# Shaping an antibody against a DUF7718 protein

A tryptophan sits among the lysines of this binding site, on one of several strands that share the surface with a helical stretch. The target is a DUF7718 domain-containing protein from unclassified Candidatus Micrarchaeota, and the binder is an antibody Fv. Nothing here is measured: structures and outcomes alike are computed predictions.

Target sequence: MEKKKGKIVVSDGAIIHWEKEFAGRPPKMVGFSVSLVASGLKGGPCVWRADTSHGFAHEHQEWNGLRIPLRGKDYNKLYENCLEKISENHRRYMELFKEKRQEK

Starting design: VH: QVQLVQSGAEVKKPGASVKVSCKAFGYTFTLYLIHWVRQAPGQGLEWVGWIHIILGLTRYAQKFQGRVTMTRDTSISTAYMELSRLRSDDTAVYYCARGQNEENPEILDYWGQGTMVTVSS VL: DIQMTQSPSSVSASVGDRVTIACQASQSEIEILNWYQQRPGKAPQLLIYKASSLASGVPSRFSGSGSGTDFTLTINSLQPEDFATYYCQQSYLNLLTFGGGTKLEIK

In silico complex, binder last:
Amino acid sequence: MEKKKGKIVVSDGAIIHWEKEFAGRPPKMVGFSVSLVASGLKGGPCVWRADTSHGFAHEHQEWNGLRIPLRGKDYNKLYENCLEKISENHRRYMELFKEKRQEK
Amino acid sequence: QVQLVQSGAEVKKPGASVKVSCKAFGYTFTLYLIHWVRQAPGQGLEWVGWIHIILGLTRYAQKFQGRVTMTRDTSISTAYMELSRLRSDDTAVYYCARGQNEENPEILDYWGQGTMVTVSS
Amino acid sequence: DIQMTQSPSSVSASVGDRVTIACQASQSEIEILNWYQQRPGKAPQLLIYKASSLASGVPSRFSGSGSGTDFTLTINSLQPEDFATYYCQQSYLNLLTFGGGTKLEIK
Repeated sequence: MEKKKGKIVVSDGAIIHWEKEFAGRPPKMVGFSVSLVASGLKGGPCVWRADTSHGFAHEHQEWNGLRIPLRGKDYNKLYENCLEKISENHRRYMELFKEKRQEK
Repeated sequence: QVQLVQSGAEVKKPGASVKVSCKAFGYTFTLYLIHWVRQAPGQGLEWVGWIHIILGLTRYAQKFQGRVTMTRDTSISTAYMELSRLRSDDTAVYYCARGQNEENPEILDYWGQGTMVTVSS
Repeated sequence: DIQMTQSPSSVSASVGDRVTIACQASQSEIEILNWYQQRPGKAPQLLIYKASSLASGVPSRFSGSGSGTDFTLTINSLQPEDFATYYCQQSYLNLLTFGGGTKLEIK
């Protein structure tokens, strides 16, 4: 089993951390995680993530605690869709998380 | 065979804008970052910024903030860099370069041929 | 910003010589250090990545070493095609910086 990881700085105070797992010959993606981290907030909290840690792809919305299954079996496509989702929503996800932190 | 092909040389006056294109061949365009790097005549390399093709996200060197815009068109596998409010010290060869892979996006493994941009009165 | 200082700015050498080029980062937080070769009139080409890994097709006479803030590129037994300008490049948090370059000239 082979693992790869990296990060992408989205803006000042926001970083994407990603990991991928590969197995077999030729290598096939058997797991991934993608996290949007609020690096400009105290503690560097994760505000949104998608991962396959329970044997299927799912999204975590850290502002409300919901875990939402992601449809499909092609992990390469699901990973790309997760990146697109972040590109469209990262400002909104950051705002939702900040609002919930203020309510607590 | 990976190849990056850039648009032709440009001559501009101070205050104008220039948009340079970089068309990618021989690989899956969406899986790699595209960087822009410039080199003034007789000078060293200067990183301008990068664009993430899927995300559309950009990071620019502080020097270029507010004057540079990087975009892409995935339907034709092409990245763009636009530099506005040109001045004479923007005269340089502008290169596009590909990040090696998703894990190591800051390793520039393939470079375009360069585009000379001349800014003169 | 992390700055990269390259030394020397130029060096004259003969075919067969051994040359060492240094690159120093202003801060130790750099995440990656790469080297590029640029022949006159040509685009740069990746030479060494991650301080010591040779890019595809690069001859074994090239080697890189270093960590923290201090990095070196060594060329053993110079060949005519090695006369070029060499650049180091770092990154930290997806921001890149090049060194000022070292021009290797024929003596």

Binder residues carry H: for the heavy chain or L: for the light chain, and target residues have no prefix. Numbering runs sequentially along each chain and follows no antibody scheme. Each design makes one change to the baseline, the best design so far.

## CDR-H2 and CDR-L3

H:Ile54, in CDR-H2, rests against the target's helical Glu80 and Leu83. If you try H:I54N, what do you anticipate for binding?

Result: A large predicted improvement, and this design becomes the baseline. The asparagine has no steady contact in this model, while H:Leu57 gains Ser87 and H:Leu55 loses Ile8. A polar side chain may suit the acidic surroundings better and let the loop resettle.

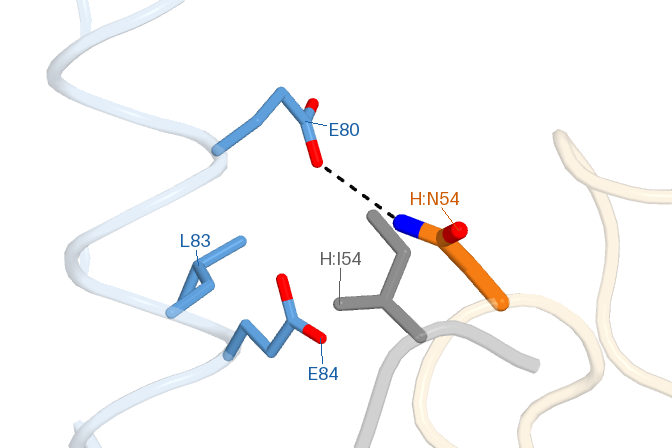
H:I54N, with the old side chain in gray, the new one in orange, and the target's Glu80, Leu83 and Glu84 in blue. The close-ups each come from a single predicted structure, whose polar contacts are dashed; the description keeps to bonds found in a majority of the models.

L:Tyr92, in CDR-L3, makes no lasting contact with the target. Is L:Y92H an upgrade over the baseline?

Result: No, it is predicted to be a sideways move, so tyrosine stays. Histidine does not engage the target either, which probably explains the tie.

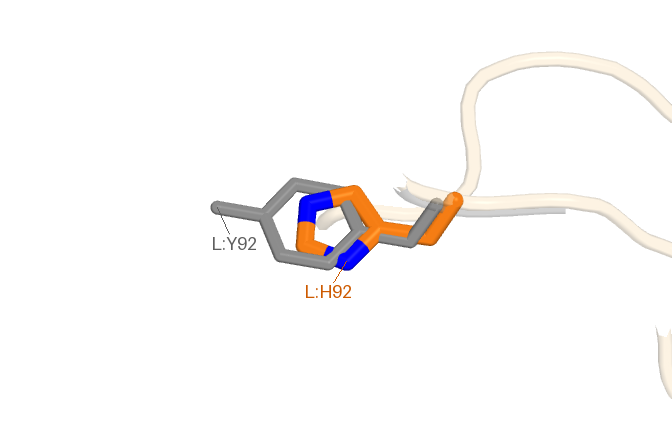
L:Y92H, with no target residue near enough to draw.

H:Leu57, in CDR-H2, lies against Val10 and Ser87. Would H:L57V bind less well than the baseline?

Result: Yes, less well in the prediction, and leucine is kept. Valine holds Val10 but loses Ser87, apparently too short to span strand and helix.

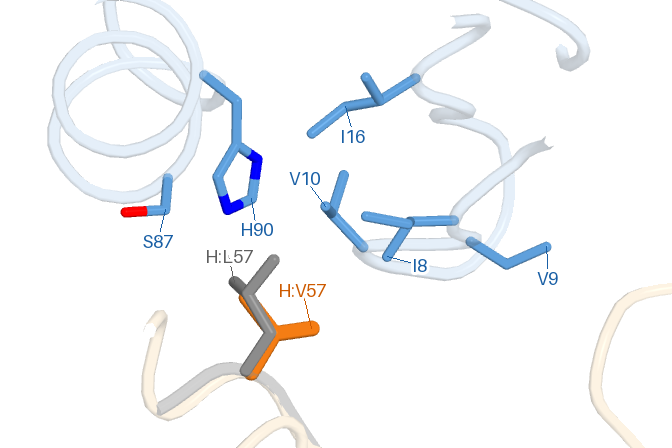
H:L57V among target residues including Val10, Ile16, Ser87 and His90.

Further along CDR-H2, H:Arg59 leans on Val9, hydrogen-bonds to its backbone and forms a salt bridge with Asp12. Is H:R59T a tighter or a looser binder?

Result: Looser, as modelled, so arginine remains. Threonine only grazes Val9. It lacks the length and positive charge that likely let arginine serve both the backbone and Asp12.

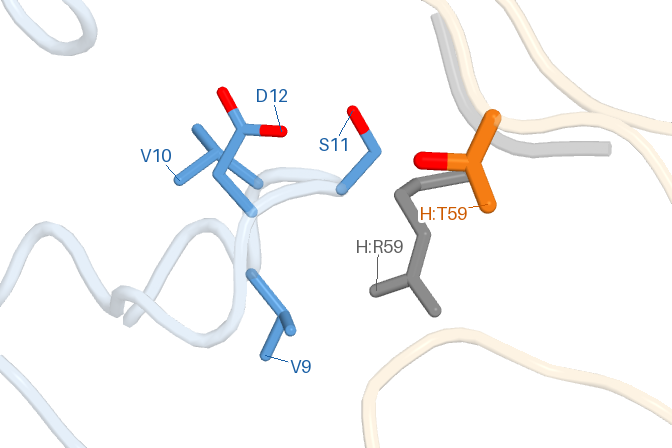
H:R59T beside the target's Val9, Val10, Ser11 and Asp12.

L:Leu93, in CDR-L3, also touches Val9. How does L:L93W change binding?

Result: It erodes predicted binding and is set aside. Tryptophan meets Lys7, Ile15 and Ser39 but leaves Val9. The bulky ring seems to trade a useful contact for less valuable ones.

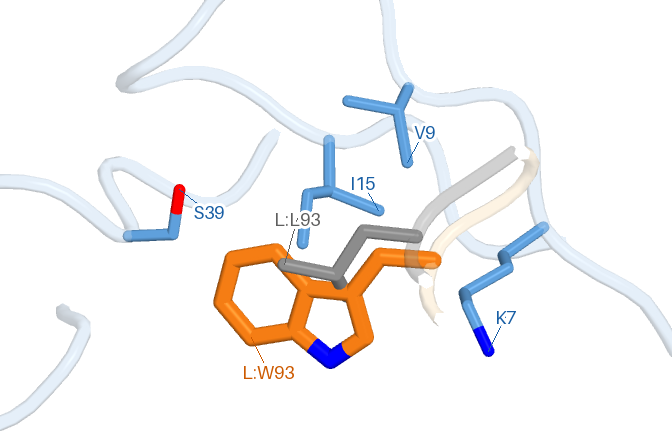
L:L93W with the target's Lys7, Val9, Ile15 and Ser39.

## Trp18 and the lysines

H:Glu102, in CDR-H3, lies against Trp18, forms a salt bridge with Lys20 and hydrogen-bonds to Tyr79. Should you prioritize H:E102I when choosing binders to make?

Result: No, predicted binding falls sharply, and glutamate stays. The variant has no reliable placement on the target, so its contacts cannot be read. Isoleucine can form neither polar interaction, which is the likely cost.

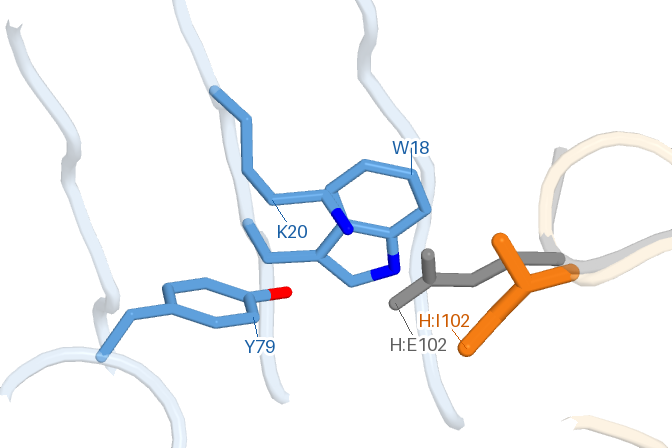
H:E102I laid onto the earlier design's pose, with the target's Trp18, Lys20 and Tyr79.

L:Glu31, in CDR-L1, forms a salt bridge with Lys7. What would you expect from L:E31D?

Result: A decline in computed binding, so the baseline stands. Aspartate still pairs with Lys7, and the contacts alone do not explain the drop. Its shorter reach may give the bridge poorer geometry.

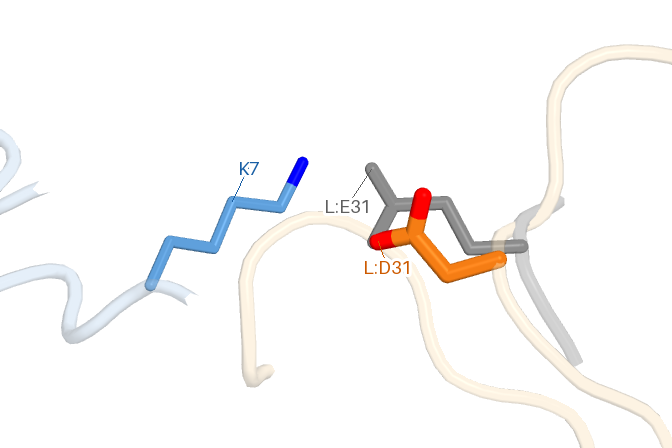
L:E31D and the target's Lys7.

H:Glu103, in CDR-H3, nestles against Lys4 and Trp18. Is H:E103M an upgrade?

Result: No, it is a large predicted downgrade and is not kept. No dependable bound arrangement emerges. Methionine is comparably long but neutral, suggesting that negative charge matters in this lysine-rich area even where no salt bridge is seen.

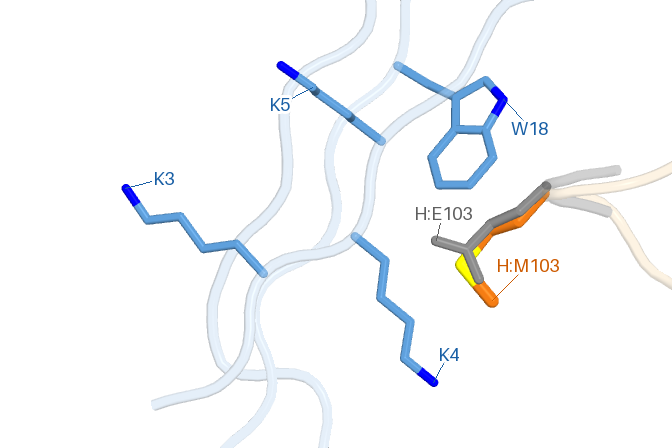
H:E103M with the target's Lys3, Lys4, Lys5 and Trp18.

## The stretch from Lys4 to Val9

H:His52, in CDR-H2, presses against Ile8. Would H:H52L bind less well than the baseline?

Result: Yes, far less well by prediction, so histidine stays. Leucine hardly reaches Ile8. Although it looks like a natural hydrophobic partner, its branched shape probably fits worse than the flat, polar ring.

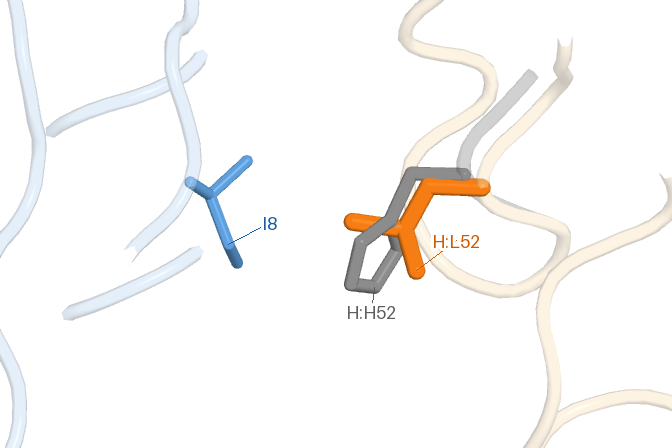
H:H52L next to the target's Ile8.

Return to H:Glu103, which sits against Lys4 and Trp18. Does H:E103D make a tighter or a looser binder?

Result: Much looser in the model, and the change is dropped. Aspartate only brushes Lys4, Lys5 and Trp18. It keeps the charge but is one carbon shorter, so reach appears to matter too.

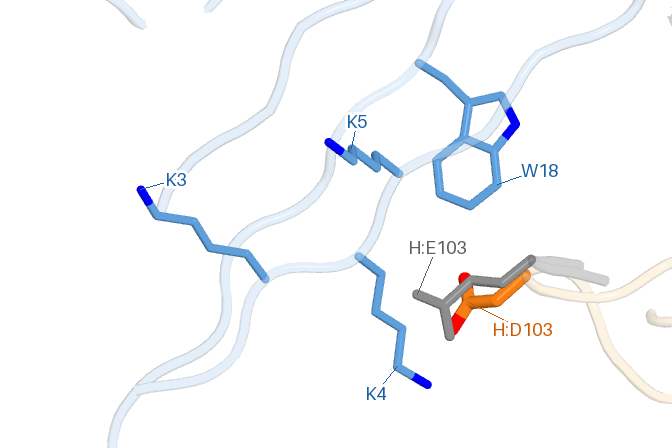
H:E103D near the target's Lys3, Lys4, Lys5 and Trp18.

In CDR-L3, L:Leu93 still rests on Val9. What does L:L93K do to binding?

Result: It boosts predicted binding and joins H:I54N in the baseline. Lysine touches Val9 as leucine does, so the contacts leave the gain unexplained. Its flexible stem may preserve the packing that tryptophan loses, while its charged tip is comfortable in water.

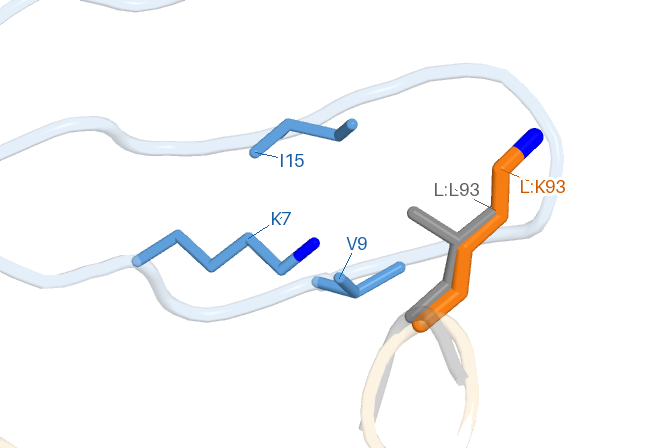
L:L93K with the target's Lys7, Val9 and Ile15.

H:Trp50, in CDR-H2, makes only glancing contact with Ile8 and Val9. Should H:W50F be a priority to make?

Result: No, expected binding falls steeply, and tryptophan is retained. Phenylalanine has no steady contact. H:Leu55 gains Glu84, but H:Arg59 loses both Ser11 and its bond to the Val9 backbone, and L:Lys93 comes off Val9. The larger ring probably braces these neighbours, so a residue can matter while scarcely touching the target.

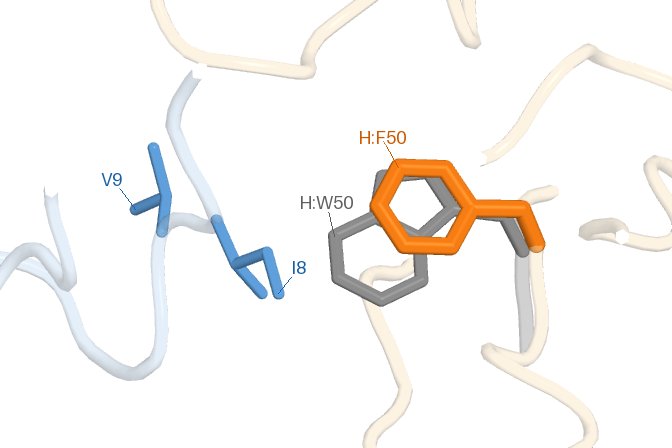
H:W50F beside the target's Ile8 and Val9.

H:Leu33, in CDR-H1, has no consistent contact with the target. What outcome do you anticipate from H:L33Y?

Result: A predicted improvement, carried forward in the baseline. Tyrosine just skims Lys7 and Ile8. It may fill spare room beside the strand, though such light contact is a thin explanation.

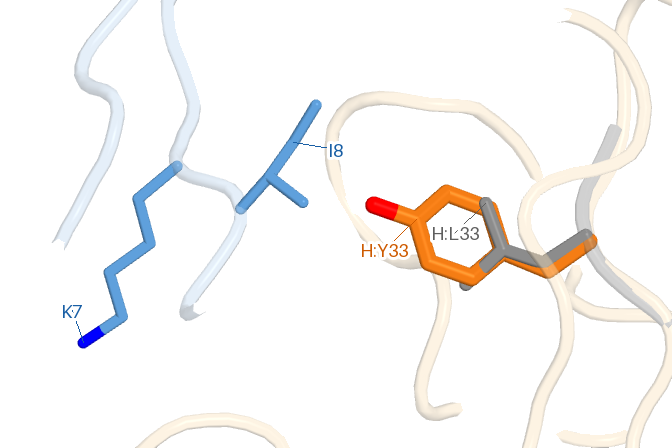
H:L33Y with the target's Lys7 and Ile8.

## CDR-H3 and the light-chain loops

In this baseline, H:Glu102 lies against Trp18 and pairs with Lys20. Is H:E102K an upgrade?

Result: No, it is a severe downgrade in the prediction, and glutamate stays. The model finds no convincing way to seat the variant. Lysine would put a positive charge opposite Lys20, and like isoleucine it presumably forfeits the salt bridge.

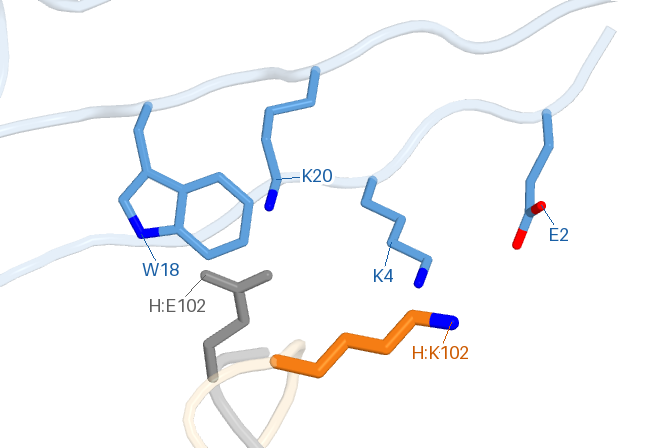
H:E102K laid onto the earlier design's pose, with the target's Glu2, Lys4, Trp18 and Lys20.

L:Asn94, in CDR-L3, touches Val9 and hydrogen-bonds to its backbone. Would L:N94I bind less well than the baseline?

Result: Yes, less well as computed, so asparagine remains. Isoleucine contacts Lys7 and Val9 without the hydrogen bond, and L:Lys93 gains Ile15. Meanwhile H:Leu57 and H:Arg59 lose Val10, and H:Arg59 loses its own bond to the Val9 backbone. The added packing apparently cannot replace bonds that help align both chains on the strand.

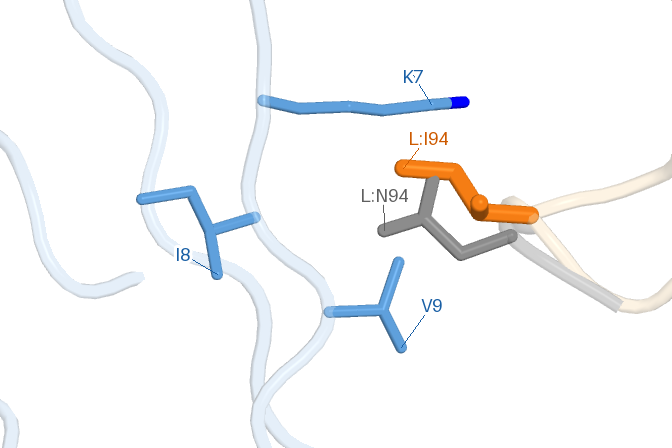
L:N94I alongside the target's Lys7, Ile8 and Val9.

H:Glu103 keeps its place against Lys4 and Trp18. Is H:E103K tighter or looser than the baseline?

Result: Far looser by prediction, and it is not adopted. Lysine makes only faint contact with Lys5 and Trp18, plausibly repelled by the target's lysines. Together with methionine and aspartate, it suggests that this position needs both glutamate's length and its charge.

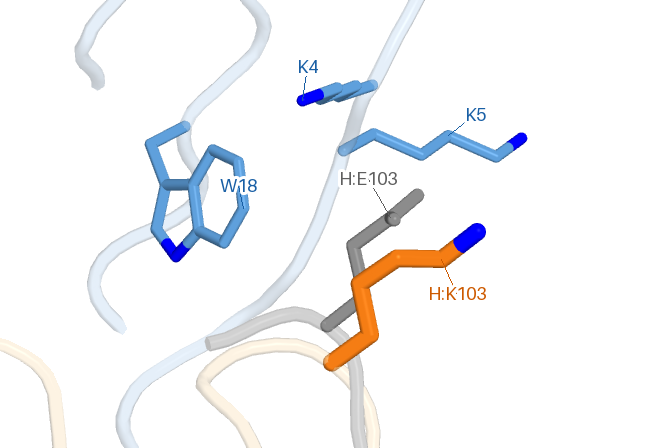
H:E103K with the target's Lys4, Lys5 and Trp18.

In CDR-L1, L:Glu31 holds its salt bridge to Lys7. How does L:E31Y affect binding?

Result: It weakens modelled binding, so glutamate is kept. Tyrosine finds no stable contact, and the missing bridge is the likely cause. Since aspartate also falls short, both charge and reach may count here.

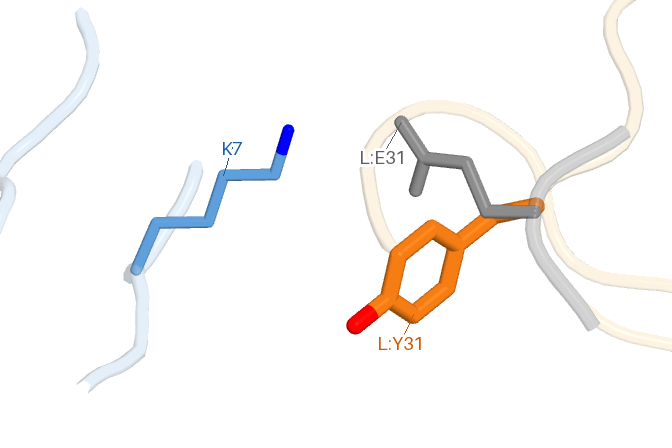
L:E31Y and the target's Lys7.

L:Asn94 still lies against Val9, bonded to its backbone. Should you prioritize L:N94K?

Result: No, predicted binding falls, and the baseline is unchanged. Lysine touches Val9 but makes no backbone bond, and H:Arg59 loses its bond there too. H:Trp50 settles onto Val9, while H:Leu55 and H:Leu57 leave Ser87. Both replacements for asparagine break the same hydrogen bonds, pointing to its amide as an anchor.

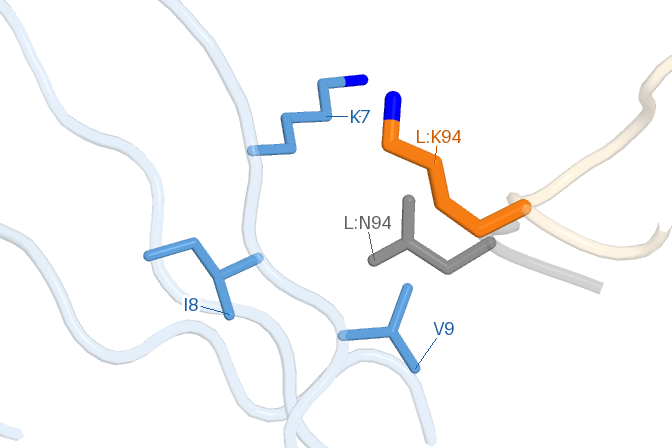
L:N94K beside the target's Lys7, Ile8 and Val9.

## The whole interface

The best design overall carries H:I54N, L:L93K and H:L33Y. It is predicted to bind far better than the start, and its interface is modelled with confidence. In this complex, H:Asn54 hydrogen-bonds to Glu80, a contact not seen when that change first enters.

Final design: VH: QVQLVQSGAEVKKPGASVKVSCKAFGYTFTLYYIHWVRQAPGQGLEWVGWIHINLGLTRYAQKFQGRVTMTRDTSISTAYMELSRLRSDDTAVYYCARGQNEENPEILDYWGQGTMVTVSS VL: DIQMTQSPSSVSASVGDRVTIACQASQSEIEILNWYQQRPGKAPQLLIYKASSLASGVPSRFSGSGSGTDFTLTINSLQPEDFATYYCQQSYKNLLTFGGGTKLEIK

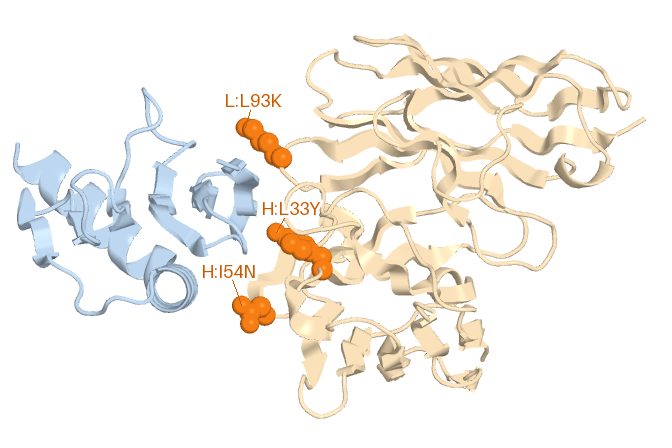
The whole final complex, with the target in pale blue, the binder in pale orange and side chains that differ from the start as orange spheres.

## What this target wants from a binder

Around Trp18 and the lysines, the predictions favor glutamates: H:Glu102 against Trp18 and Lys20, H:Glu103 against Lys4 and Trp18, and L:Glu31 paired with Lys7. The CDR-H3 pair is especially sensitive.

Along the strand from Ile8 to Asp12, they favor hydrogen bonds to the Val9 backbone from H:Arg59 and L:Asn94, with the arginine also reaching Asp12. Rings suit the area around Ile8, where H:His52 makes direct contact and H:Trp50 and H:Tyr33 probably lend support. Beside Val9, flexible L:Lys93 is preferred over leucine or tryptophan. At the helix, the preference is for polar H:Asn54 near Glu80 and for H:Leu57, which is long enough to link Val10 with Ser87.

To preserve predicted binding, avoid neutralizing, reversing or shortening the acidic side chains, trading backbone hydrogen bonds for hydrophobic contact, or replacing the rings of H:Trp50 and H:His52 with smaller or branched groups.